# An antibody Fv against a helical protein surface

The starting design is an antibody Fv that sits on the helices of a putative protease inhibitor from Gammaproteobacteria, possibly a single domain of that protein.

Target sequence: MMSIPYADNLKASKFAFQSYAALVLARQQKAPLGALREIWEHRADAASGLPLLQLGVALKTMGDATRGEEAIVLALKTPRIVMSGYGWVITVVHCATTR

Starting design: VH: DVQLQESGPSLVKPSQTLSLTCSVTGDSITSDSWSWIRKFPGNRLEYMGYVDVEGDASYNPSLKSRISITRDTSKNQYYLDLNSVTTEDTATYYCANSSFSYWGQGTLVTVSA VL: DIVLTQSPATLSVTPGNSVSLSCRASQSVEVFLHWYQQKSHESPRLLIKYVDILVSGIPSRFSGSGSGTDFTLSINSVETEDFGMYFCQQQYGSVYTFGGGTKLEIK

Folding the sequences together gives this model.
Amino acid sequence: MMSIPYADNLKASKFAFQSYAALVLARQQKAPLGALREIWEHRADAASGLPLLQLGVALKTMGDATRGEEAIVLALKTPRIVMSGYGWVITVVHCATTR
Amino acid sequence: DVQLQESGPSLVKPSQTLSLTCSVTGDSITSDSWSWIRKFPGNRLEYMGYVDVEGDASYNPSLKSRISITRDTSKNQYYLDLNSVTTEDTATYYCANSSFSYWGQGTLVTVSA
Amino acid sequence: DIVLTQSPATLSVTPGNSVSLSCRASQSVEVFLHWYQQKSHESPRLLIKYVDILVSGIPSRFSGSGSGTDFTLSINSVETEDFGMYFCQQQYGSVYTFGGGTKLEIK
């Protein structure tokens, strides 16, 4: 488990966890759009593109294609930090999109 | 197509409450967050705050003691109330969705004795 | 609050020429910088989001660049319908803010 160096990095960890949970719940049709859009409002907290991709897929799955596409576009613009994948979204850690 | 339209008084006296309505058509207001923005004479834009998809509001701290943003989902409308106005609150007031891709036409509110 | 400073305040240009408008942030806003146009008697219109993503329906003569604290809106071959006000906006901080605007006018 990667340690969190400072308390202020908790926002990035929270966003990453919430985005992963959003994807899992959306695949089960159990992620209400209000909850997904609340996570989206904190998109500036993302430390990498993976949480944004997960949230984007969740948003699209639950019927918000507009925010979903915007999240995917933003993810592609977000610098990569090496992260462990969770198996629901191909981790774009290294080969296709790392700089 | 989503359309937004502001309505309310064009003249408000100092110390009164400025109250505006934004009517939304073409989408449900529960499907987005909705903002108020104002443009002062001299072209300065100020973000005032929003109401989210759950009906909870967030405000610019400079206005927090005076501002209230609420909604009525049955009318597909959301509202701005700005208390204790002064002539410095004279501006064109806009409603907009959270991505700022849809804006109302704007309504000029003058605060004058 | 994050202050966005736009320059110049007014830019006079002959149609057909190209221009660049500057927006500088008092601290990094990463990629959370957007551009709006407001013509006389109209509402603001979103042109570019996230520095350089052109909004659907906006002419390709508009483009954006920059990062962090320095951003540029470019208009290649200005057309008569382009005259009006241009604003940048940041959505990185807890309070969204706008720049003071650049007025684009006919020379």

All structures here are models, and each verdict on stronger, weaker or unchanged binding comes from computation, not experiment. H: and L: mark the binder's heavy and light chains, and unprefixed residues belong to the target. Numbering runs sequentially along each chain, not by an antibody scheme.

The heavy chain meets G34, R37 and R67, with a salt bridge from H:D32 to R67. The light chain covers R43, A44, E70, V73, L74 and K77, pairing L:K49 with E70 and L:D52 with K77. Each variant is built on, and compared with, the incumbent: the best design so far.

## The charged surface

H:S33R + L:H34R is predicted to make the Fv a tighter binder. In CDR-H1, H:S33 only grazes E41 and R67, whereas arginine packs against E38 and E41 and forms salt bridges to both. In CDR-L1, L:H34 has no steady contact, whereas arginine bridges to E70, although it also approaches the positive R43.

Elsewhere, H:D27 pairs with R37, H:V53 reaches E38 and L:Y96 hydrogen-bonds to E41, while L:Y50 loses a backbone hydrogen bond to K77. Matching the glutamates with positive charge plausibly explains the gain, though neither arginine is tested alone. This variant becomes the incumbent.

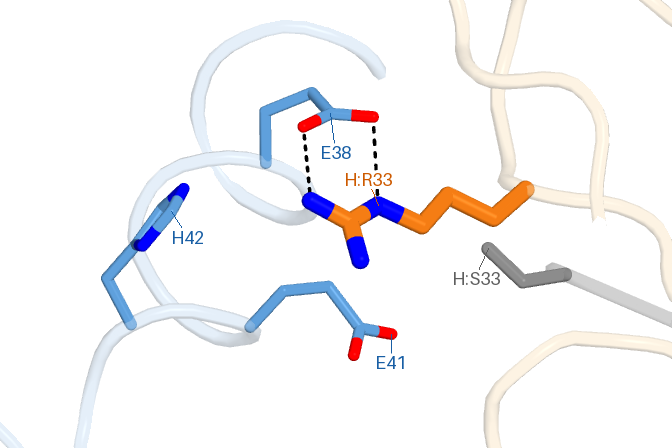
H:S33R beside E38, E41 and H42, with the old side chain gray, the new one orange and target residues blue. Throughout, dashed lines are the polar contacts of just the one model drawn; the text follows the consensus of the predictions, so the two can differ.

Under H:D32Y + H:R33E, predicted binding is far worse. The variant has no reliable pose, so only the old contacts can guide us. Tyrosine removes the charge that pairs H:D32 with R67, and glutamate would put a negative charge beside E38 and E41. Either could be responsible, and both are dropped.

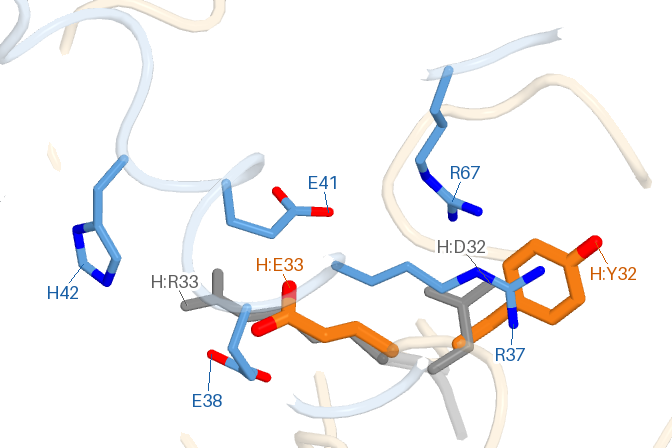
H:D32Y + H:R33E laid onto the earlier design's pose, with R37, E38, E41, H42 and R67.

## Aromatic and polar contacts

The L:F32Y + L:Y96E variant is predicted to bind less strongly. In CDR-L1, L:F32 packs against R43, A44 and L74. Tyrosine keeps the latter two contacts and hydrogen-bonds to the R43 backbone. In CDR-L3, glutamate replaces the L:Y96 hydrogen bond to E41 with a like-charge encounter. Repulsion is the likelier culprit, but the two effects are not separated. The incumbent stays.

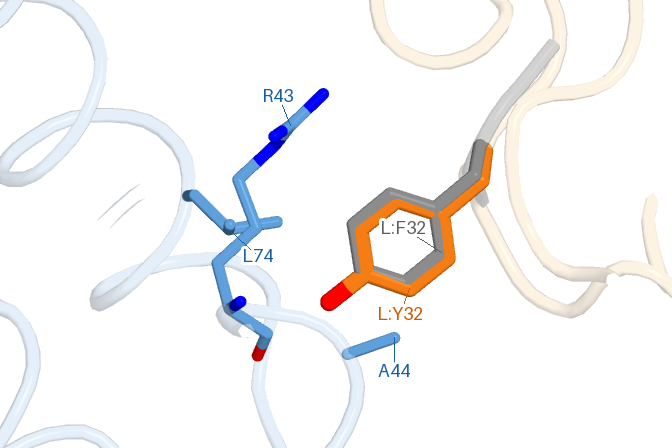
L:F32Y with R43, A44 and L74.

H:S98H + L:D52S, in CDR-H3 and CDR-L2, is predicted to weaken binding greatly, and no dependable pose emerges. In the incumbent, H:S98 hydrogen-bonds to E41 and L:D52 bridges to K77. Histidine may be too bulky for the first site, and serine cannot make a salt bridge at the second. Neither is kept.

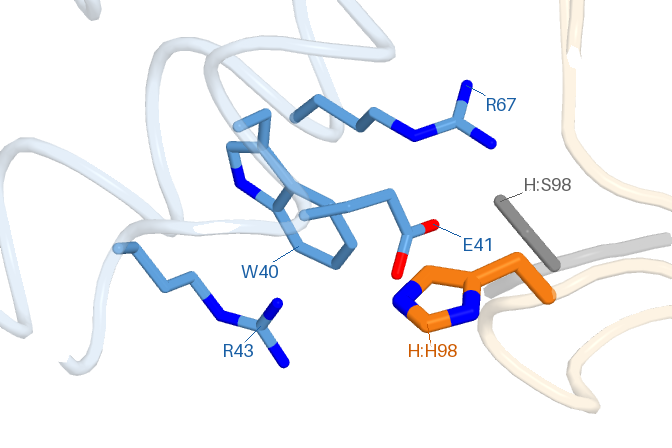
H:S98H laid onto the earlier design's pose, with W40, E41, R43 and R67.

Swapped into the incumbent, L:Y50L severely impairs modelled binding and is discarded. This CDR-L2 tyrosine hydrogen-bonds to R43 and E70 and packs against E70, L74 and K77. Leucine cannot make those hydrogen bonds and has a different shape. With no trustworthy pose, we cannot tell which difference matters, and one replacement cannot show that tyrosine is required.

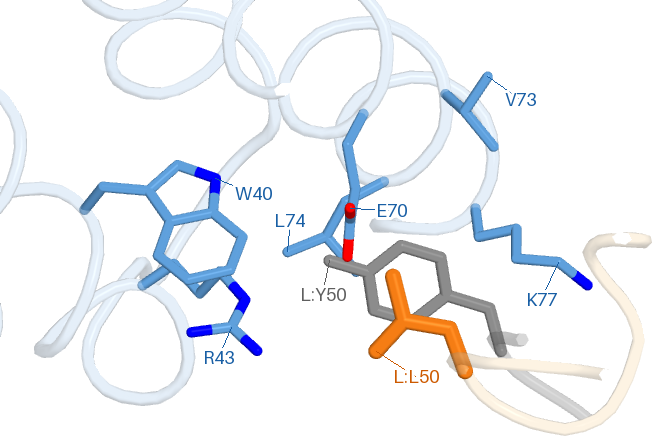
L:Y50L laid onto the earlier design's pose, with W40, R43, E70, V73, L74 and K77.

## The packing surfaces

With H:V53I + L:I53S, predicted binding improves. In CDR-H2, isoleucine rests on G34 and E38 just as valine does, with one more carbon. In CDR-L2, serine only brushes V73 and K77, where isoleucine packs against them. These contacts offer no clear reason for the gain. The pair passes into the new incumbent.

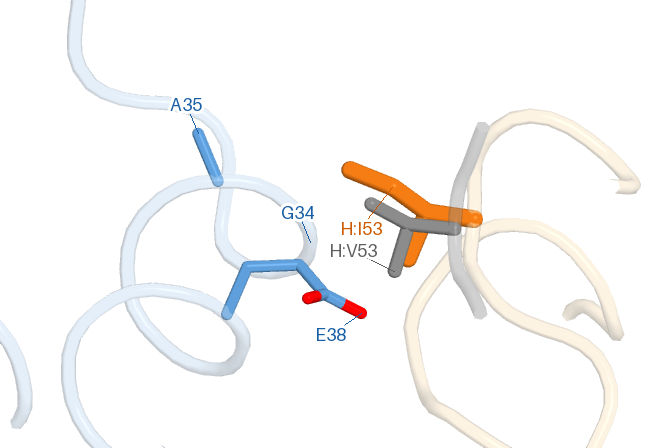
H:V53I with G34, A35 and E38.

L:F32L is expected to leave the Fv neither tighter nor looser. Leucine keeps the A44 contact but gives up R43 and L74, and H:S98 loses a hydrogen bond to R67. The aromatic ring thus seems dispensable, provided perhaps that something hydrophobic still covers A44. The incumbent retains phenylalanine.

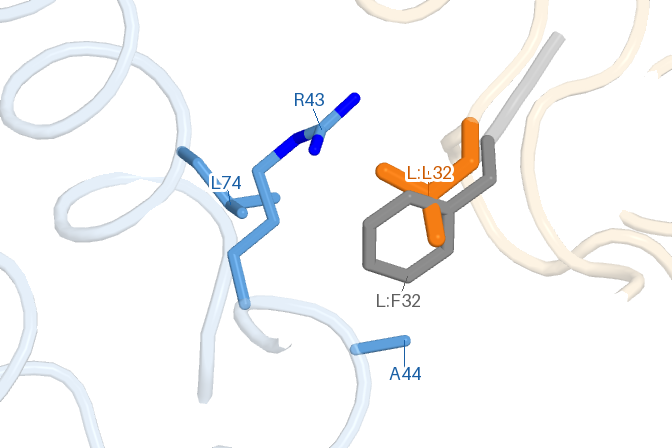
L:F32L with R43, A44 and L74.

Under H:R33L + L:F32I, binding is expected to be far worse, and the Fv finds no convincing pose. Leucine cannot reproduce the arginine's salt bridges to E38 and E41. Since L:F32 tolerates one aliphatic replacement, the lost charge is the stronger suspect, although β-branched isoleucine could also fit poorly against R43, A44 and L74. Both are dropped.

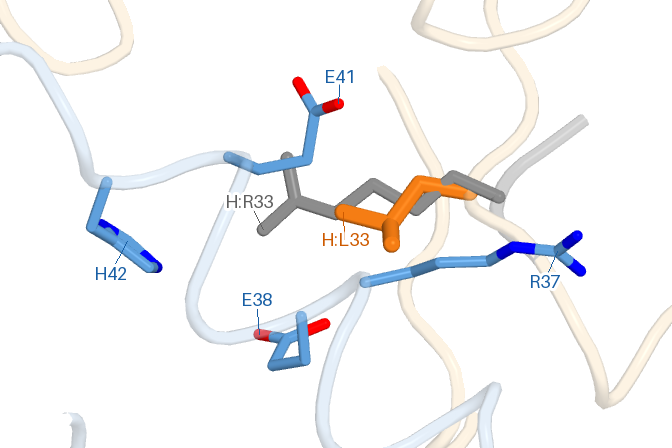
H:R33L with R37, E38, E41 and H42.

The L:F32D + L:Y50K variant is computed to bind much less strongly, again without a reliable pose. Both rings give way to charged side chains, one over A44 and L74 and the other near R43 and K77. Burying aspartate against nonpolar residues is costly, and lysine may be repelled by its positive neighbours. The incumbent stands.

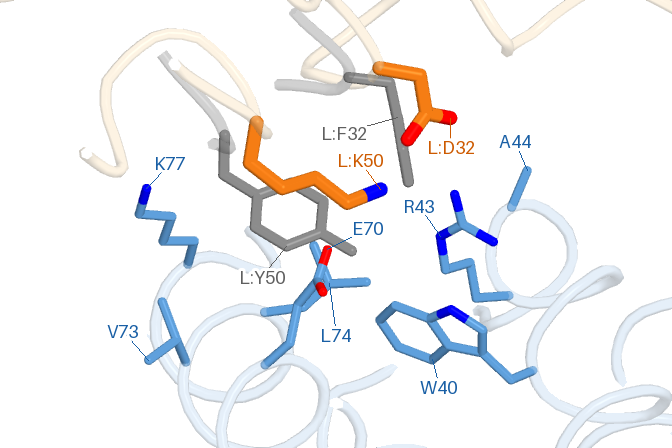
L:F32D + L:Y50K with W40, R43, A44, E70, V73, L74 and K77.

## Around the target's arginines

H:D32G, in CDR-H1, weakens predicted binding. Aspartate packs against R37 and bridges to R67, whereas glycine makes no lasting contact. H:I53 also slips off E38. The aspartate's contacts apparently outweigh its unfavorable closeness to E41, and it stays.

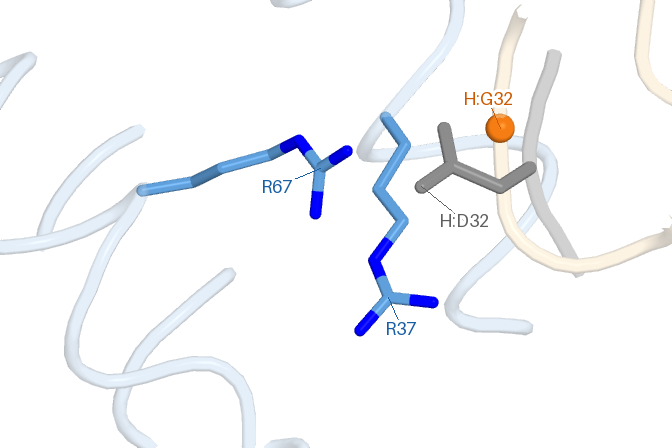
H:D32G with R37 and R67.

Introduced into CDR-H3, H:N97G boosts modelled binding. Asparagine only skims R67, and glycine has no steady target contact, so no new interaction explains the result. Glycine may relieve crowding or allow a better loop conformation. The substitution joins the incumbent.

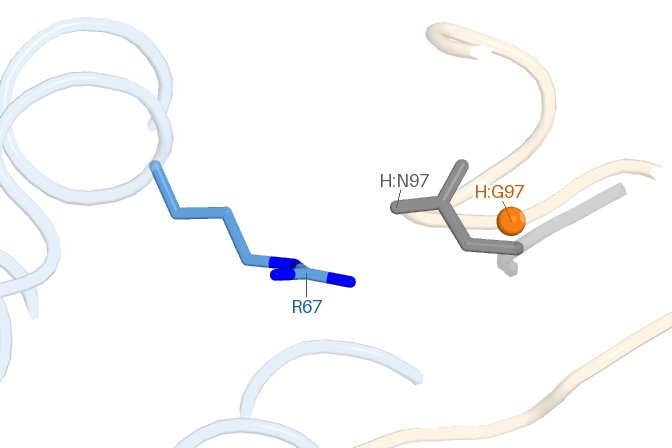
H:N97G with R67.

With L:Q91N, predicted binding deteriorates. This CDR-L3 glutamine hydrogen-bonds to R43, while asparagine, one methylene shorter, hardly reaches it. A new hydrogen bond from H:S99 to E41 does not compensate. The amide seems to need its full reach, and glutamine is retained.

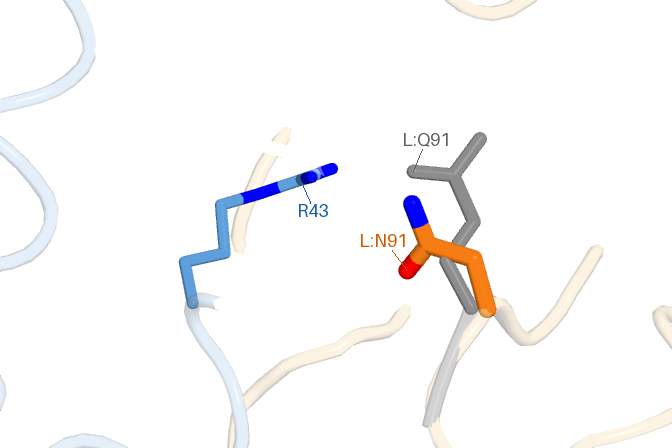
L:Q91N with R43.

H:D32T is predicted to make the Fv a looser binder and is set aside. Threonine hydrogen-bonds to R67, but the salt bridge and the packing on R37 disappear. H:D27 also loses its bridge to R37, while H:R33 gains a hydrogen bond to H42. Together with the glycine result, this suggests that the negative charge matters here.

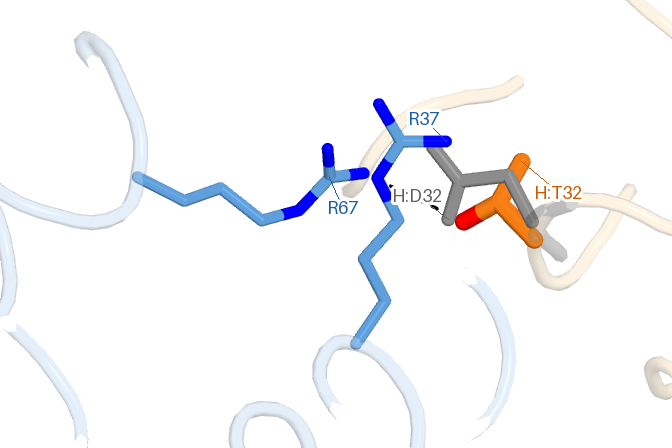
H:D32T with R37 and R67.

## CDR-L2 and the heavy-chain loops

Under H:S101D + L:Y50V, predicted binding is better, giving a new incumbent. Valine gives up the tyrosine's hydrogen bonds and L74 contact, keeps packing against E70 and K77, and adds V73. In CDR-H3, H:S101 has no steady contact, and aspartate lands near the like-charged E70. Meanwhile, L:R34 no longer sits close to R43.

Tyrosine is therefore replaceable in this setting. Valine's compact shape may fit where leucine's does not, or the aspartate may help indirectly, but the contacts do not settle it.

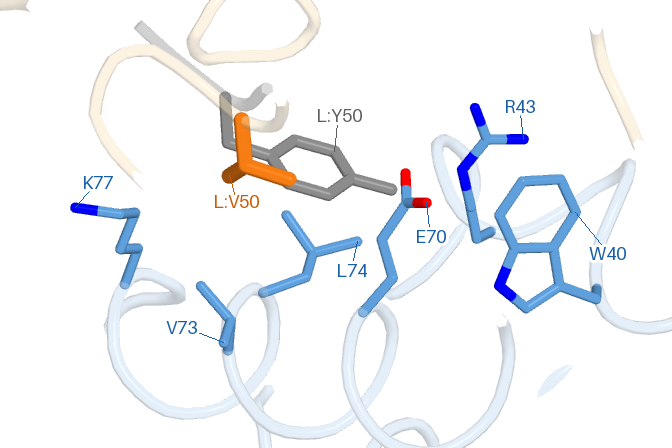
L:Y50V with W40, R43, E70, V73, L74 and K77.

The H:S31A + L:D52Q variant is expected to bind far less strongly. In CDR-H1, alanine keeps the backbone hydrogen bond to R37 but loses the one from serine's hydroxyl. Glutamine packs against K77 without the aspartate's salt bridge. H:S99 gains a hydrogen bond to E41, and L:R34 again approaches R43. Both variants that neutralize L:D52 fare badly, which implicates its charge, though each includes a second substitution. The incumbent is unchanged.

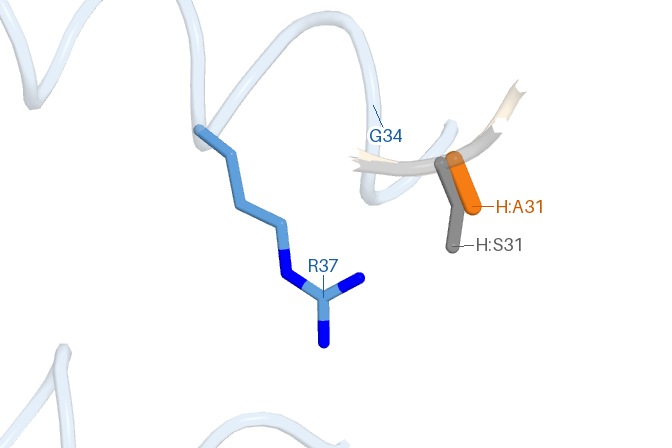
H:S31A with G34 and R37.

## The whole interface

The best design carries H:S33R + H:V53I + H:N97G + H:S101D + L:H34R + L:Y50V + L:I53S. It has a confidently modelled interface and is predicted to bind far better than the starting Fv.

Final design: VH: DVQLQESGPSLVKPSQTLSLTCSVTGDSITSDRWSWIRKFPGNRLEYMGYVDIEGDASYNPSLKSRISITRDTSKNQYYLDLNSVTTEDTATYYCAGSSFDYWGQGTLVTVSA VL: DIVLTQSPATLSVTPGNSVSLSCRASQSVEVFLRWYQQKSHESPRLLIKVVDSLVSGIPSRFSGSGSGTDFTLSINSVETEDFGMYFCQQQYGSVYTFGGGTKLEIK

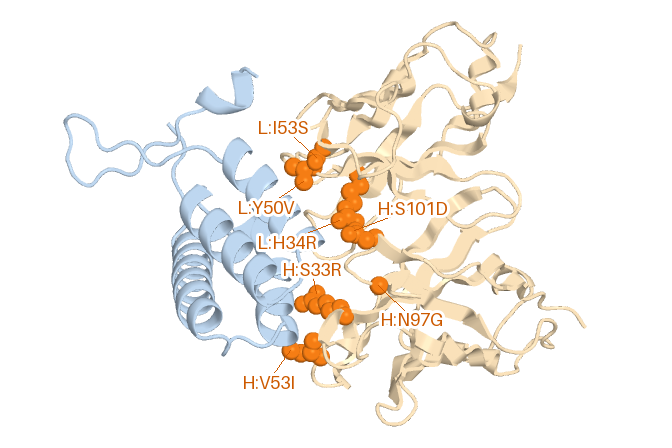
The final complex, with the target pale blue, the binder pale orange and side chains that differ from the start as orange spheres.

The predictions favor a binder that matches this target's charges. H:R33 pairs with E38 and E41, and L:R34 and L:K49 with E70. Aspartates at H:27, H:32 and L:52 meet R37, R67 and K77, respectively. Hydrogen bonds add to these, from H:S31 to R37, H:S98 to R67, L:Y96 to E41 and the long amide of L:Q91 to R43.

They also favor phenylalanine or leucine at L:32 over A44, and glycine at H:97. Isoleucine at H:53 and valine at L:50 provide packing, though each is supported only alongside its partner substitution.

On the evidence of single substitutions, avoid glycine or threonine at H:32, asparagine at L:91 and leucine at L:50. The paired variants also argue, less directly, against removing the charge of H:R33 or L:D52, adding acids at H:33 or L:96, and putting charged side chains at L:32 and L:50.